# Side-chain swaps in a minibinder against a Thermoleophilia glutathione peroxidase

The binder covered a patch of loops and short helical stretches on glutathione peroxidase from Thermoleophilia. A phenylalanine, a tryptophan and exposed glycine backbone lay among glutamines, serines and aspartates, offering both nonpolar surface and hydrogen-bond partners. All structures and binding effects described here were computed, not measured, and may be mistaken.

Target sequence: MRSRLCAGAVVLLGLAGCGSSEDTTTERSSSPTVVATPAAGTAPERSAPAAKGSSVLTGTAERLTGGRDDLADYRGDVVLVVNTASQCGFTGQFADLQELYAARKDRGFTILGFPSDSFDQELDDAQAIREVCEKNFGVEFPMFAKTAVTGDDAAPLFKRLAAATGEQPSWNFNKYLLDREGRVVGRFDSGDIPTQDIDRLLDTKS

Starting binder, 80 residues: NIDPEELLRVAREAVERARGGSFEEIFEEVMRAVKEFLARNGITDLSDEEMDRLMFEYGVIIKWYKDEEGRIRAVVVRRQ

Here is the predicted structure of the unmutated complex.
């Protein structure tokens, strides 16, 4: 019963969550960031957000349409990983994501979409999820089976993404940008599509 | 403390005012209208993500789709 509600007693919690969007001179956690990418540029980027780790594209994931992909098969592309939902105010962003994908796929770009109910806005039925993304928005980039993206139950990919950046998804339509080797180079909030960062990575020969 | 029926009406009217716009144009109009409504009810300083979450908690859902001509459409419904 206690709901806690709301009572959001800790008004400061909003500040803890602010790390994502308002950056006014303060902590940098609000910016979508590739941290410390060595502008000095020489060493290969072996780690994300800059310094450690290897490709996060390991293991397998089940497709929304059935079947499993080996995630390592996406190495070679610049990859945007997006956790999605069908009943979110941001769901119309599928249109922009599809346009981005269609315009750049021939340069070695893909989007991996992961429907998730972690924020309580996804449908239960895979066919219904397919209708939203395929029929309503004509999505042609890979979509996967519904998966958890936060907390202890998060799928292994999302645990690796959170470990690489220090941040799990904060809402639906958060994004992680991977270089052609599958290393994380940035994390972005729901309203942010990192077209310029994508184009920079695409301009770098793999 | 928020009346879900008023929130629903505010969101529906915003979608109608922005009809024909892009996703961003429709979404921004909804967020603007909901922010004004929440402020009149004493709730301020919410991000777009927080407002979207609050709309969902009150059973107000925006459903998005593209029509056959490729135009973005939205309809606001009650959850349940």
């Amino acid at each position: 019963m206690r709901s806690r509600l709301c009572a959001g007693a800790v008004v400061l919690l909003g500040l803890a969550g602010c790390g994502s969007s308002e950056d006014t001179t303060t902590e940098r956690s609000s910016s979508p960031t590739v941290v410390a990418t060595p502008a000095a540029g020489t060493a290969p980027e072996r780690s994300a957000p800059a310094a450690k780790g290897s490709s996060v594209l390991t293991g397998t994931a089940e497709r929304l349409t059935g079947g499993r992909d080996d995630l390592a098969d996406y190495r070679g592309d610049v990859v945007l990983v997006v956790n999605t939902a069908s009943q979110c105010g941001f769901t119309g962003q599928f249109a922009d994501l599809q346009e981005l994908y269609a315009a750049r796929k021939d340069r070695g770009f893909t989007i991996l979409g992961f429907p998730s109910d972690s924020f309580d806005q996804e449908l239960d039925d895979a066919q219904a999820i397919r209708e939203v993304c395929e029929k309503n928005f004509g999505v042609e980039f890979p979509m996967f089976a519904k998966t958890a993206v936060t907390g202890d139950d998060a799928a292994p990919l999302f645990k690796r993404l959170a470990a690489a950046t220090g941040e799990q998804p904060s809402w639906n339509f958060n994004k992680y940008l991977l270089d052609r080797e599958g290393r994380v180079v940035g994390r972005f909030d729901s309203g942010d599509i990192p077209t310029q960062d994508i184009d920079r990575l695409l301009d770098t020969k793999s | 403390n928020i009346d879900p029926e008023e929130l629903l009406r505010v969101a529906r009217e915003a979608v109608e005012r922005a009809r024909g716009g892009s996703f961003e144009e429709i979404f921004e109009e909804v967020m603007r209208a909901v922010k004004e409504f929440l402020a009149r009810n004493g709730i301020t300083d919410l991000s777009d993500e927080e407002m979207d979450r609050l709309m969902f908690e009150y059973g107000v859902i925006i459903k998005w789709y593209k029509d056959e001509e490729g135009r973005i459409r939205a309809v606001v419904v009650r959850r349940q």

The binder met this patch with its second and third helices and adjoining strands. Each mutant was compared with the parent sequence, meaning the best design up to that point.

## 1. Lys63 to Leu

Swapping binder Lys63 to Leu was predicted to improve binding. Lysine, on the first strand, had made no lasting contact, whereas leucine packed against target Gln87. A compact nonpolar group probably settled against the glutamine more readily than a flexible, charged one. Leu63 was carried forward.

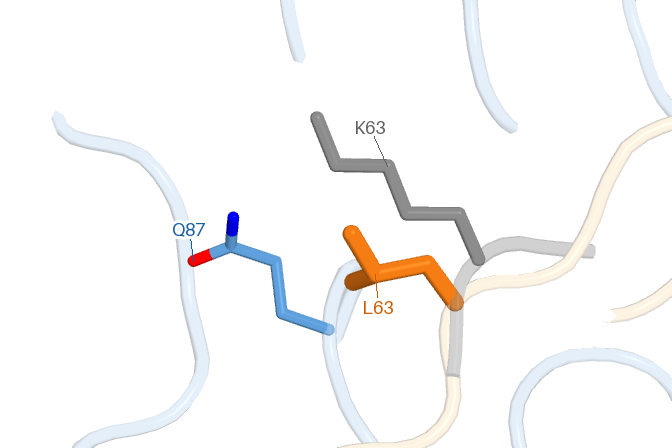
Lys63 to Leu beside target Gln87, with the old side chain gray, the new one orange and the target blue. The close-ups each come from a single predicted structure, whose polar contacts are dashed; the description keeps to bonds found in a majority of the models.

## 2. Glu49 to Ile and Leu63 to His

Together, Glu49 to Ile and Leu63 to His were predicted to destabilize the complex greatly. From the third helix, Glu49 had hydrogen-bonded to target Ser170, Asn174 and Ser190. Isoleucine could form none of those bonds and only rested on target Trp171. His63 gave up target Gln87 and merely grazed Asn136. Either loss could have mattered, and both swaps were dropped.

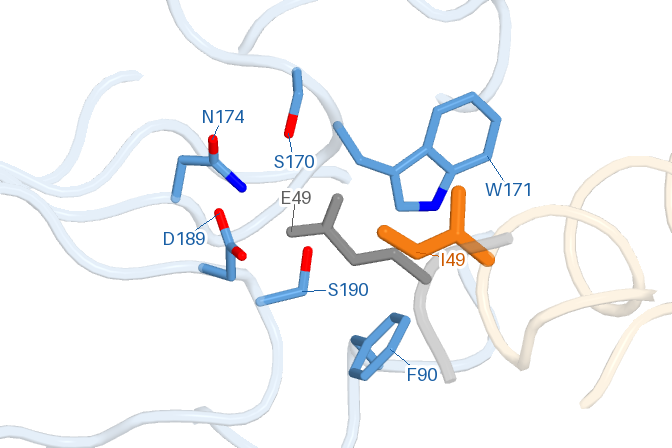
Glu49 to Ile, with target Ser170, Trp171, Asn174 and Ser190.

## 3. Arg53 to Tyr

The mutant with Arg53 to Tyr came out behind in the prediction. Tyrosine still lay against target Trp171 but lost arginine's hydrogen bond to the backbone of target Ser170. The binder shifted, and its Leu63 left target Gln87. A rigid ring apparently fitted this helix position less well than a long, flexible donor.

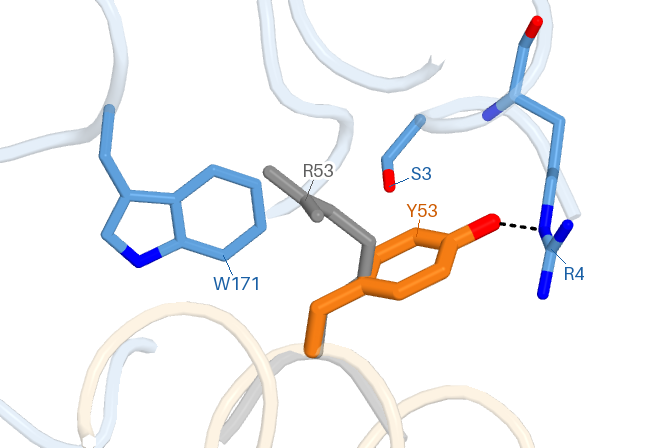
Arg53 to Tyr near target Trp171, with the old binder overlaid on the new pose.

## 4. Phe27 to Glu

Phe27 to Glu was strongly disfavored by the calculation. Phenylalanine, on the second helix, had covered target Gly89 and Phe90. No reliable binding arrangement emerged for the mutant, so its contacts could not be read, but burying a carboxylate against that surface would plausibly be costly.

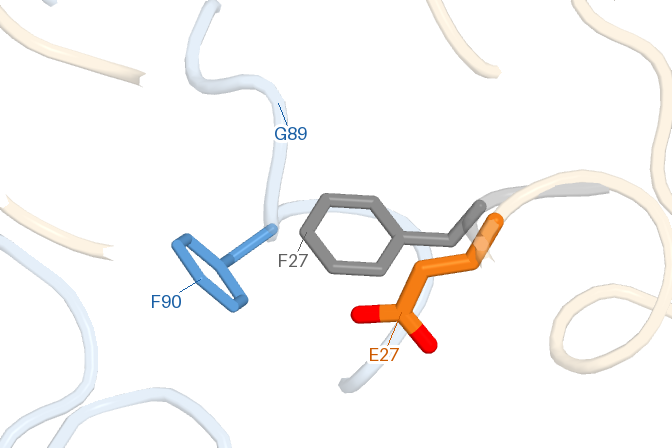
Phe27 to Glu by target Gly89 and Phe90, with the mutant overlaid on the earlier pose.

## 5. Leu63 to Met

Changing Leu63 to Met left predicted binding about the same. Methionine leaned on target Gln87 just as leucine had, suggesting that the site accepted aliphatic side chains of either shape. The parent sequence kept leucine.

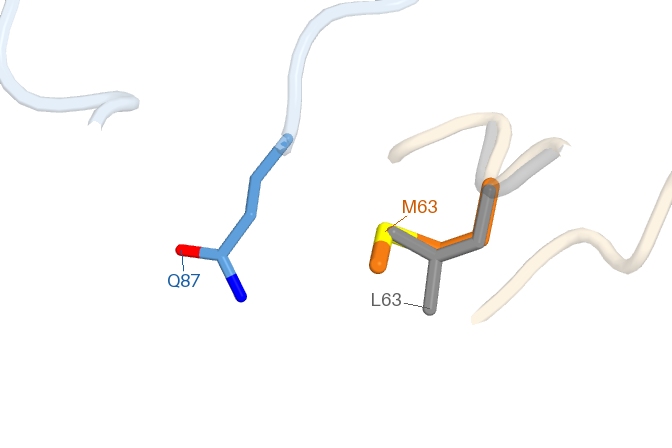
Leu63 to Met beside target Gln87, with the old binder overlaid on the new pose.

## 6. Phe56 to Leu

With Phe56 to Leu, the design was expected to be a stronger binder. The ring, on the third helix, had touched target Asp120, Gln121 and Trp171, while leucine kept only Gln121. However, binder Arg79 gained a hydrogen bond to the backbone of target Asp120, and binder Lys66 moved its packing from target Asn136 to Phe137. The smaller side chain may have made room for Arg79. Leu56 joined the parent sequence.

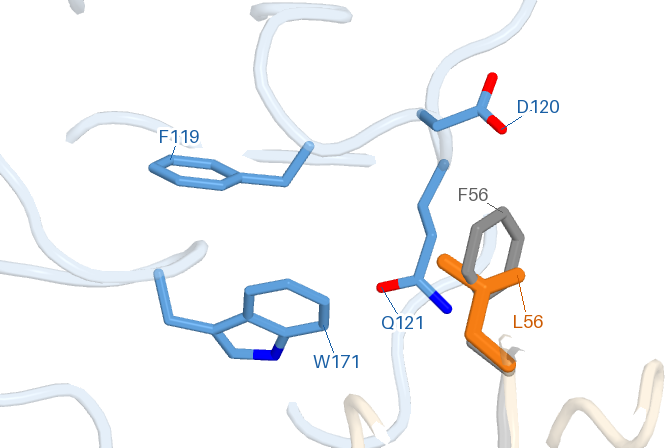
Phe56 to Leu near target Asp120, Gln121 and Trp171, with the old binder overlaid on the new pose.

## 7. Asp52 to Val and Leu56 to Glu

Pairing Asp52 to Val with Leu56 to Glu was predicted to impair binding. Asp52 had hydrogen-bonded to target Trp171 and the Gly89 backbone, but valine only touched Phe90. Glu56 took up a bond to that backbone and added one to target Gln121. Even so, the binder moved, and its Phe23 and Phe27 lost some packing. The new bonds apparently did not compensate, though neither swap was tested alone.

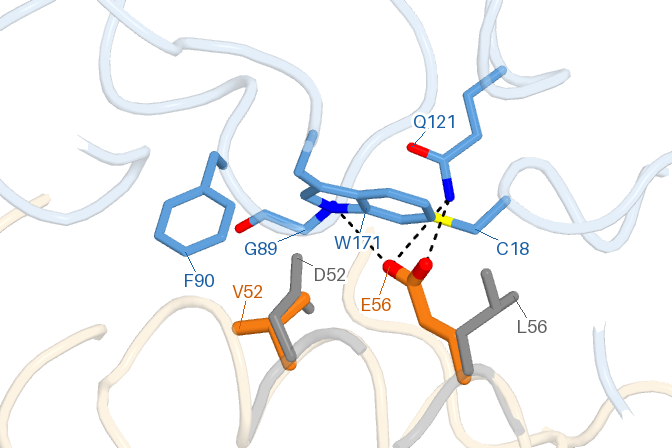
Asp52 to Val and Leu56 to Glu near target Gly89, Phe90, Gln121 and Trp171, with the old binder overlaid on the new pose.

## 8. Glu50 to Asp

The calculation neither favored nor disfavored Glu50 to Asp. The swap shortened a side chain on the third helix while preserving its charge, and neither residue held a contact with the target. Glu50 stayed.

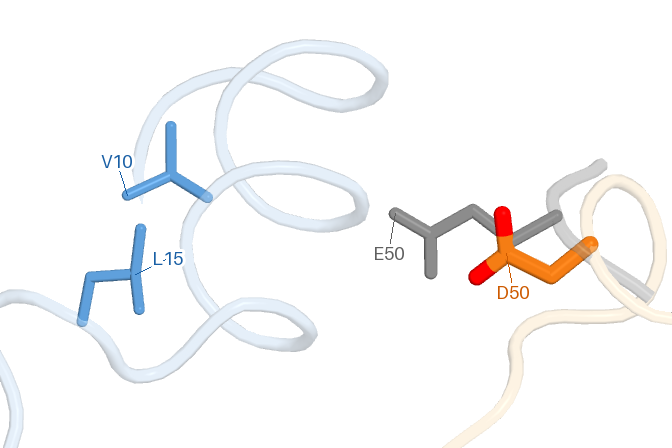
Glu50 to Asp, with target Val10 and Leu15.

## 9. Leu38 to Phe

Leu38 to Phe came out level in the prediction. This position on the second helix did not engage the target with either side chain. Binder Glu49 picked up packing against target Asp189, to no evident benefit, and the parent sequence was unchanged.

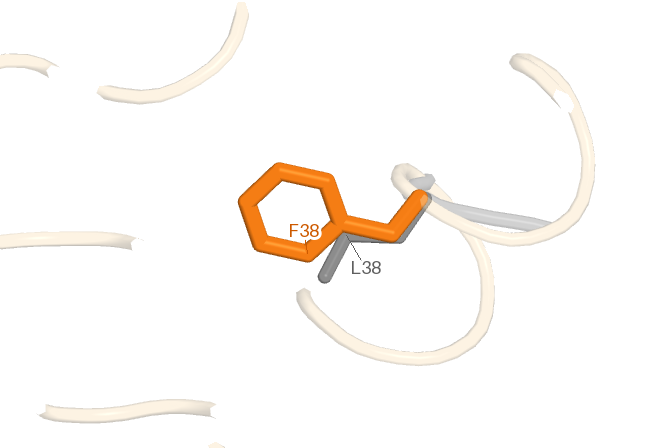
Leu38 to Phe, with no target residue near enough to be drawn.

## 10. Glu24 to Met and Leu56 to Phe

The mutant combining Glu24 to Met and Leu56 to Phe was expected to be a much weaker binder. Met24 only brushed target Asp96, where glutamate had made no lasting contact. The restored Phe56 again lay against target Asp120, while binder Arg79 lost its bond there and binder Lys66 left target Phe137. This mirrored mutant 6, although the larger drop suggested a cost from Met24 too, which its contacts did not explain.

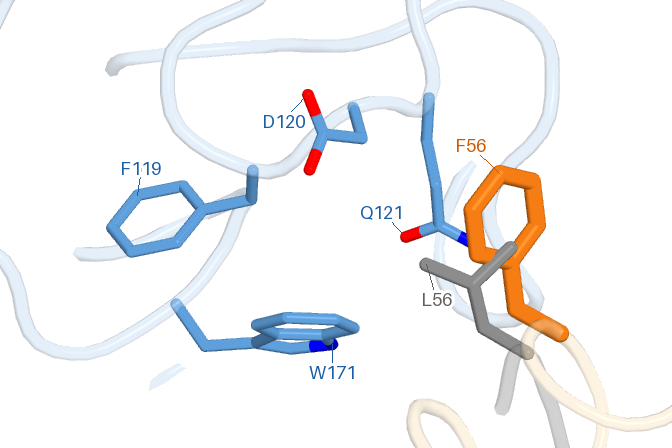
Leu56 to Phe, with target Phe119, Asp120, Gln121 and Trp171.

## 11. Arg53 to Met and Tyr65 to Pro

Arg53 to Met with Tyr65 to Pro fell far behind in the prediction. Methionine retained target Trp171 but could not donate a bond to the Ser170 backbone. Tyr65 had only skimmed target Asn136 and Phe137, yet proline lacks a backbone NH and may have distorted the first strand. The binder shifted, and its neighboring Trp64 lost packing on target Gly89 and Phe137. The two effects could not be separated.

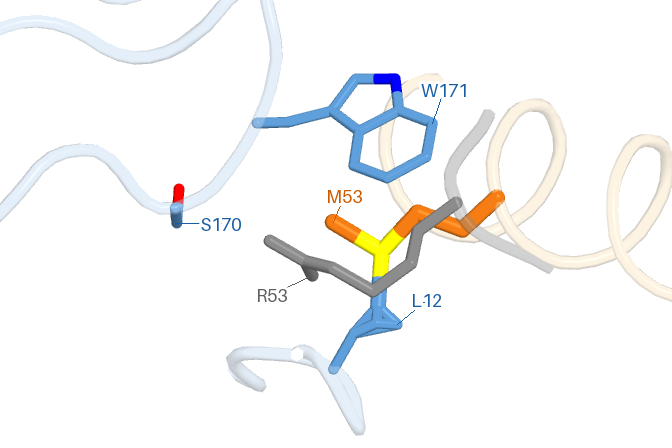
Arg53 to Met, with target Ser170 and Trp171.

## 12. Phe27 to Met

Phe27 to Met was predicted to destabilize the complex. Methionine still reached target Gly89 and Phe90, although binder Glu49 lost its contact with Phe90. The contacts explained little, but a slender, flexible chain may have supported this region less firmly than the ring.

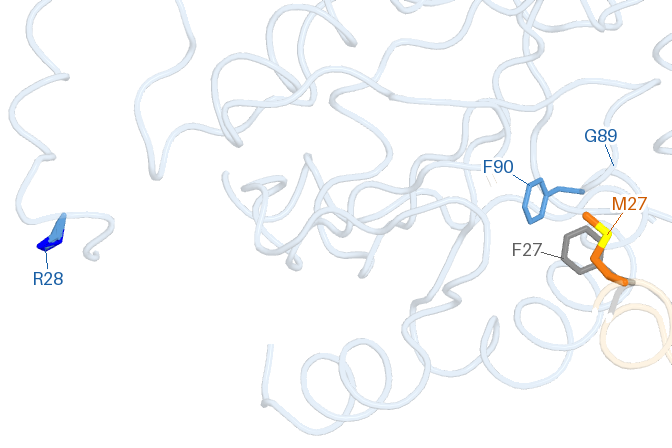
Phe27 to Met, with target Gly89 and Phe90.

## 13. Phe23 to Met

The calculation heavily disfavored Phe23 to Met. From the second helix, the ring had spanned target Phe90, Gly92 and Gln93. Methionine left that site for target Phe137, the binder repositioned, and its Trp64 lost packing on target Gly89. The broad aromatic face seemed to help hold the binder in register.

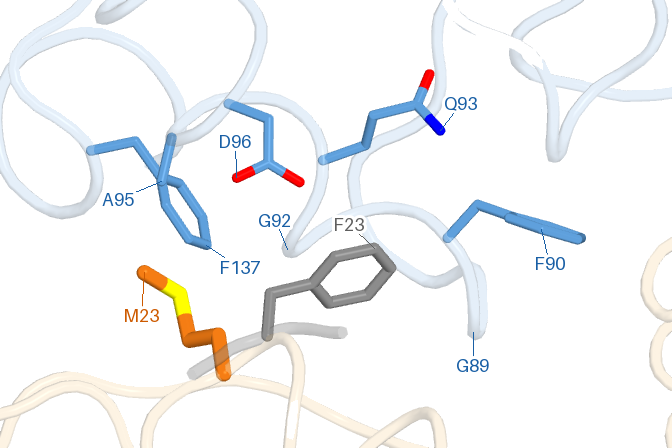
Phe23 to Met, with target Phe90, Gly92, Gln93 and Phe137.

## 14. Phe27 to Leu

After Phe27 to Leu, the design was expected to bind about as well as the parent sequence. Leucine kept target Phe90 but not Gly89, and binder Lys66 gained a backbone hydrogen bond to target Asn136. Aromaticity thus appeared dispensable here, with branched leucine perhaps filling the site more firmly than methionine. Phe27 was retained.

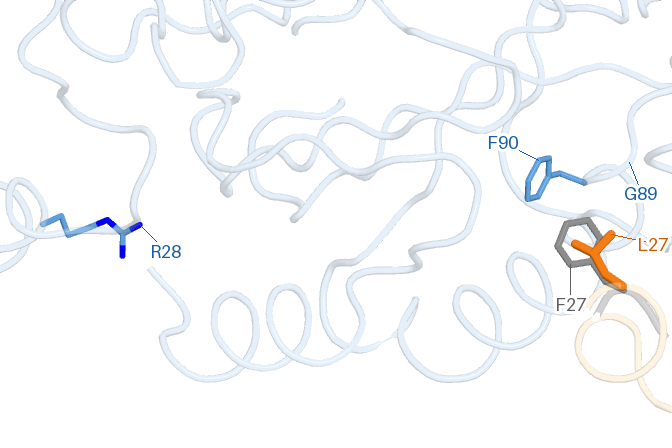
Phe27 to Leu, with target Gly89 and Phe90.

## 15. Phe27 to Gln and Gly42 to Val

Phe27 to Gln plus Gly42 to Val was predicted to impair binding severely. Glutamine touched target Phe90 and hydrogen-bonded to the Gly89 backbone, but the binder shifted. Position 42 stayed clear of the target, though valine could have strained a loop built around glycine. A penalty for polarity at 27 would agree with mutant 4, but this pair did not isolate it.

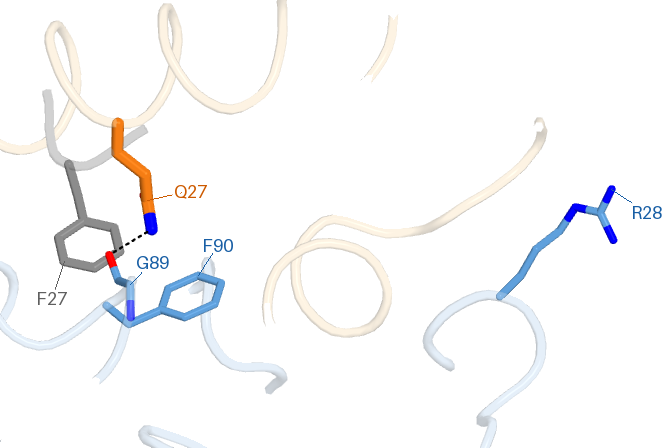
Phe27 to Gln, with target Gly89 and Phe90.

## 16. Leu38 to Phe and Asp48 to Pro

Leu38 to Phe together with Asp48 to Pro was predicted to stabilize the complex. Asp48 had hardly reached target Phe90, whereas proline packed against it, and binder Lys66 added a backbone bond to target Asn136. Phe38 remained off the interface and had been neutral alone, pointing to proline as the likely source of the gain. Its nonpolar ring suited an aromatic neighbor, and proline is often tolerated at the start of a helix. Both swaps were kept.

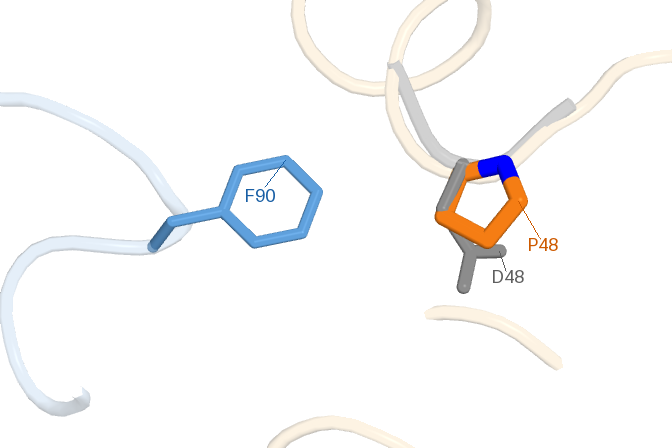
Asp48 to Pro beside target Phe90, with the old binder overlaid on the new pose.

## What the target wants from a binder

Mutant 16 was the best design overall, carrying Leu38 to Phe, Asp48 to Pro, Phe56 to Leu and Lys63 to Leu. It came out far ahead of the starting binder in the prediction, with a confidently modelled interface.

Final binder: NIDPEELLRVAREAVERARGGSFEEIFEEVMRAVKEFFARNGITDLSPEEMDRLMLEYGVIILWYKDEEGRIRAVVVRRQ

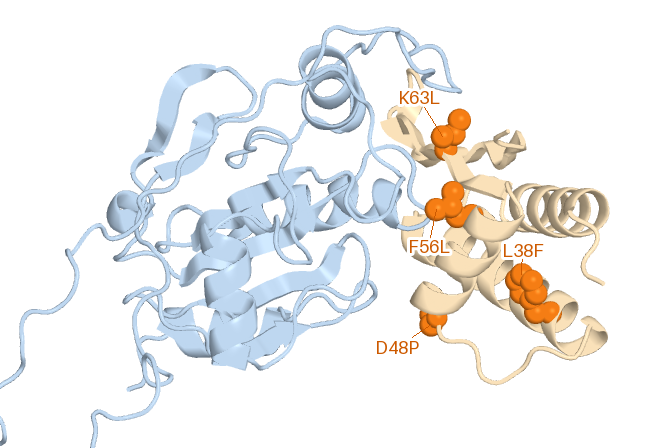
The final complex, with the target pale blue, the binder pale orange and side chains that differ from the start as orange spheres.

The predictions favored nonpolar cover around target Phe90, with phenylalanine at binder position 23, phenylalanine or leucine at 27, and probably proline at 48. They also favored leucine or methionine at 63, against target Gln87. At 56, leucine beat phenylalanine, perhaps by admitting binder Arg79, which formed a salt bridge with target Asp120 in the final model. Binder Trp64, never varied, spanned target Gly89, Thr91, Gly92 and Phe137.

Around target Trp171, the favored designs kept binder Glu49 and Asp52 as hydrogen-bond partners, although both were replaced only in double mutants. Arginine was preferred at 53, even though its bond to target Ser170 was absent from the final model.

The calculations argued against methionine at 23 or 27, glutamate at 27 and tyrosine at 53. Less certainly, they warned against glutamine at 27, methionine at 24, valine in the loop at 42 and proline in the strand at 65.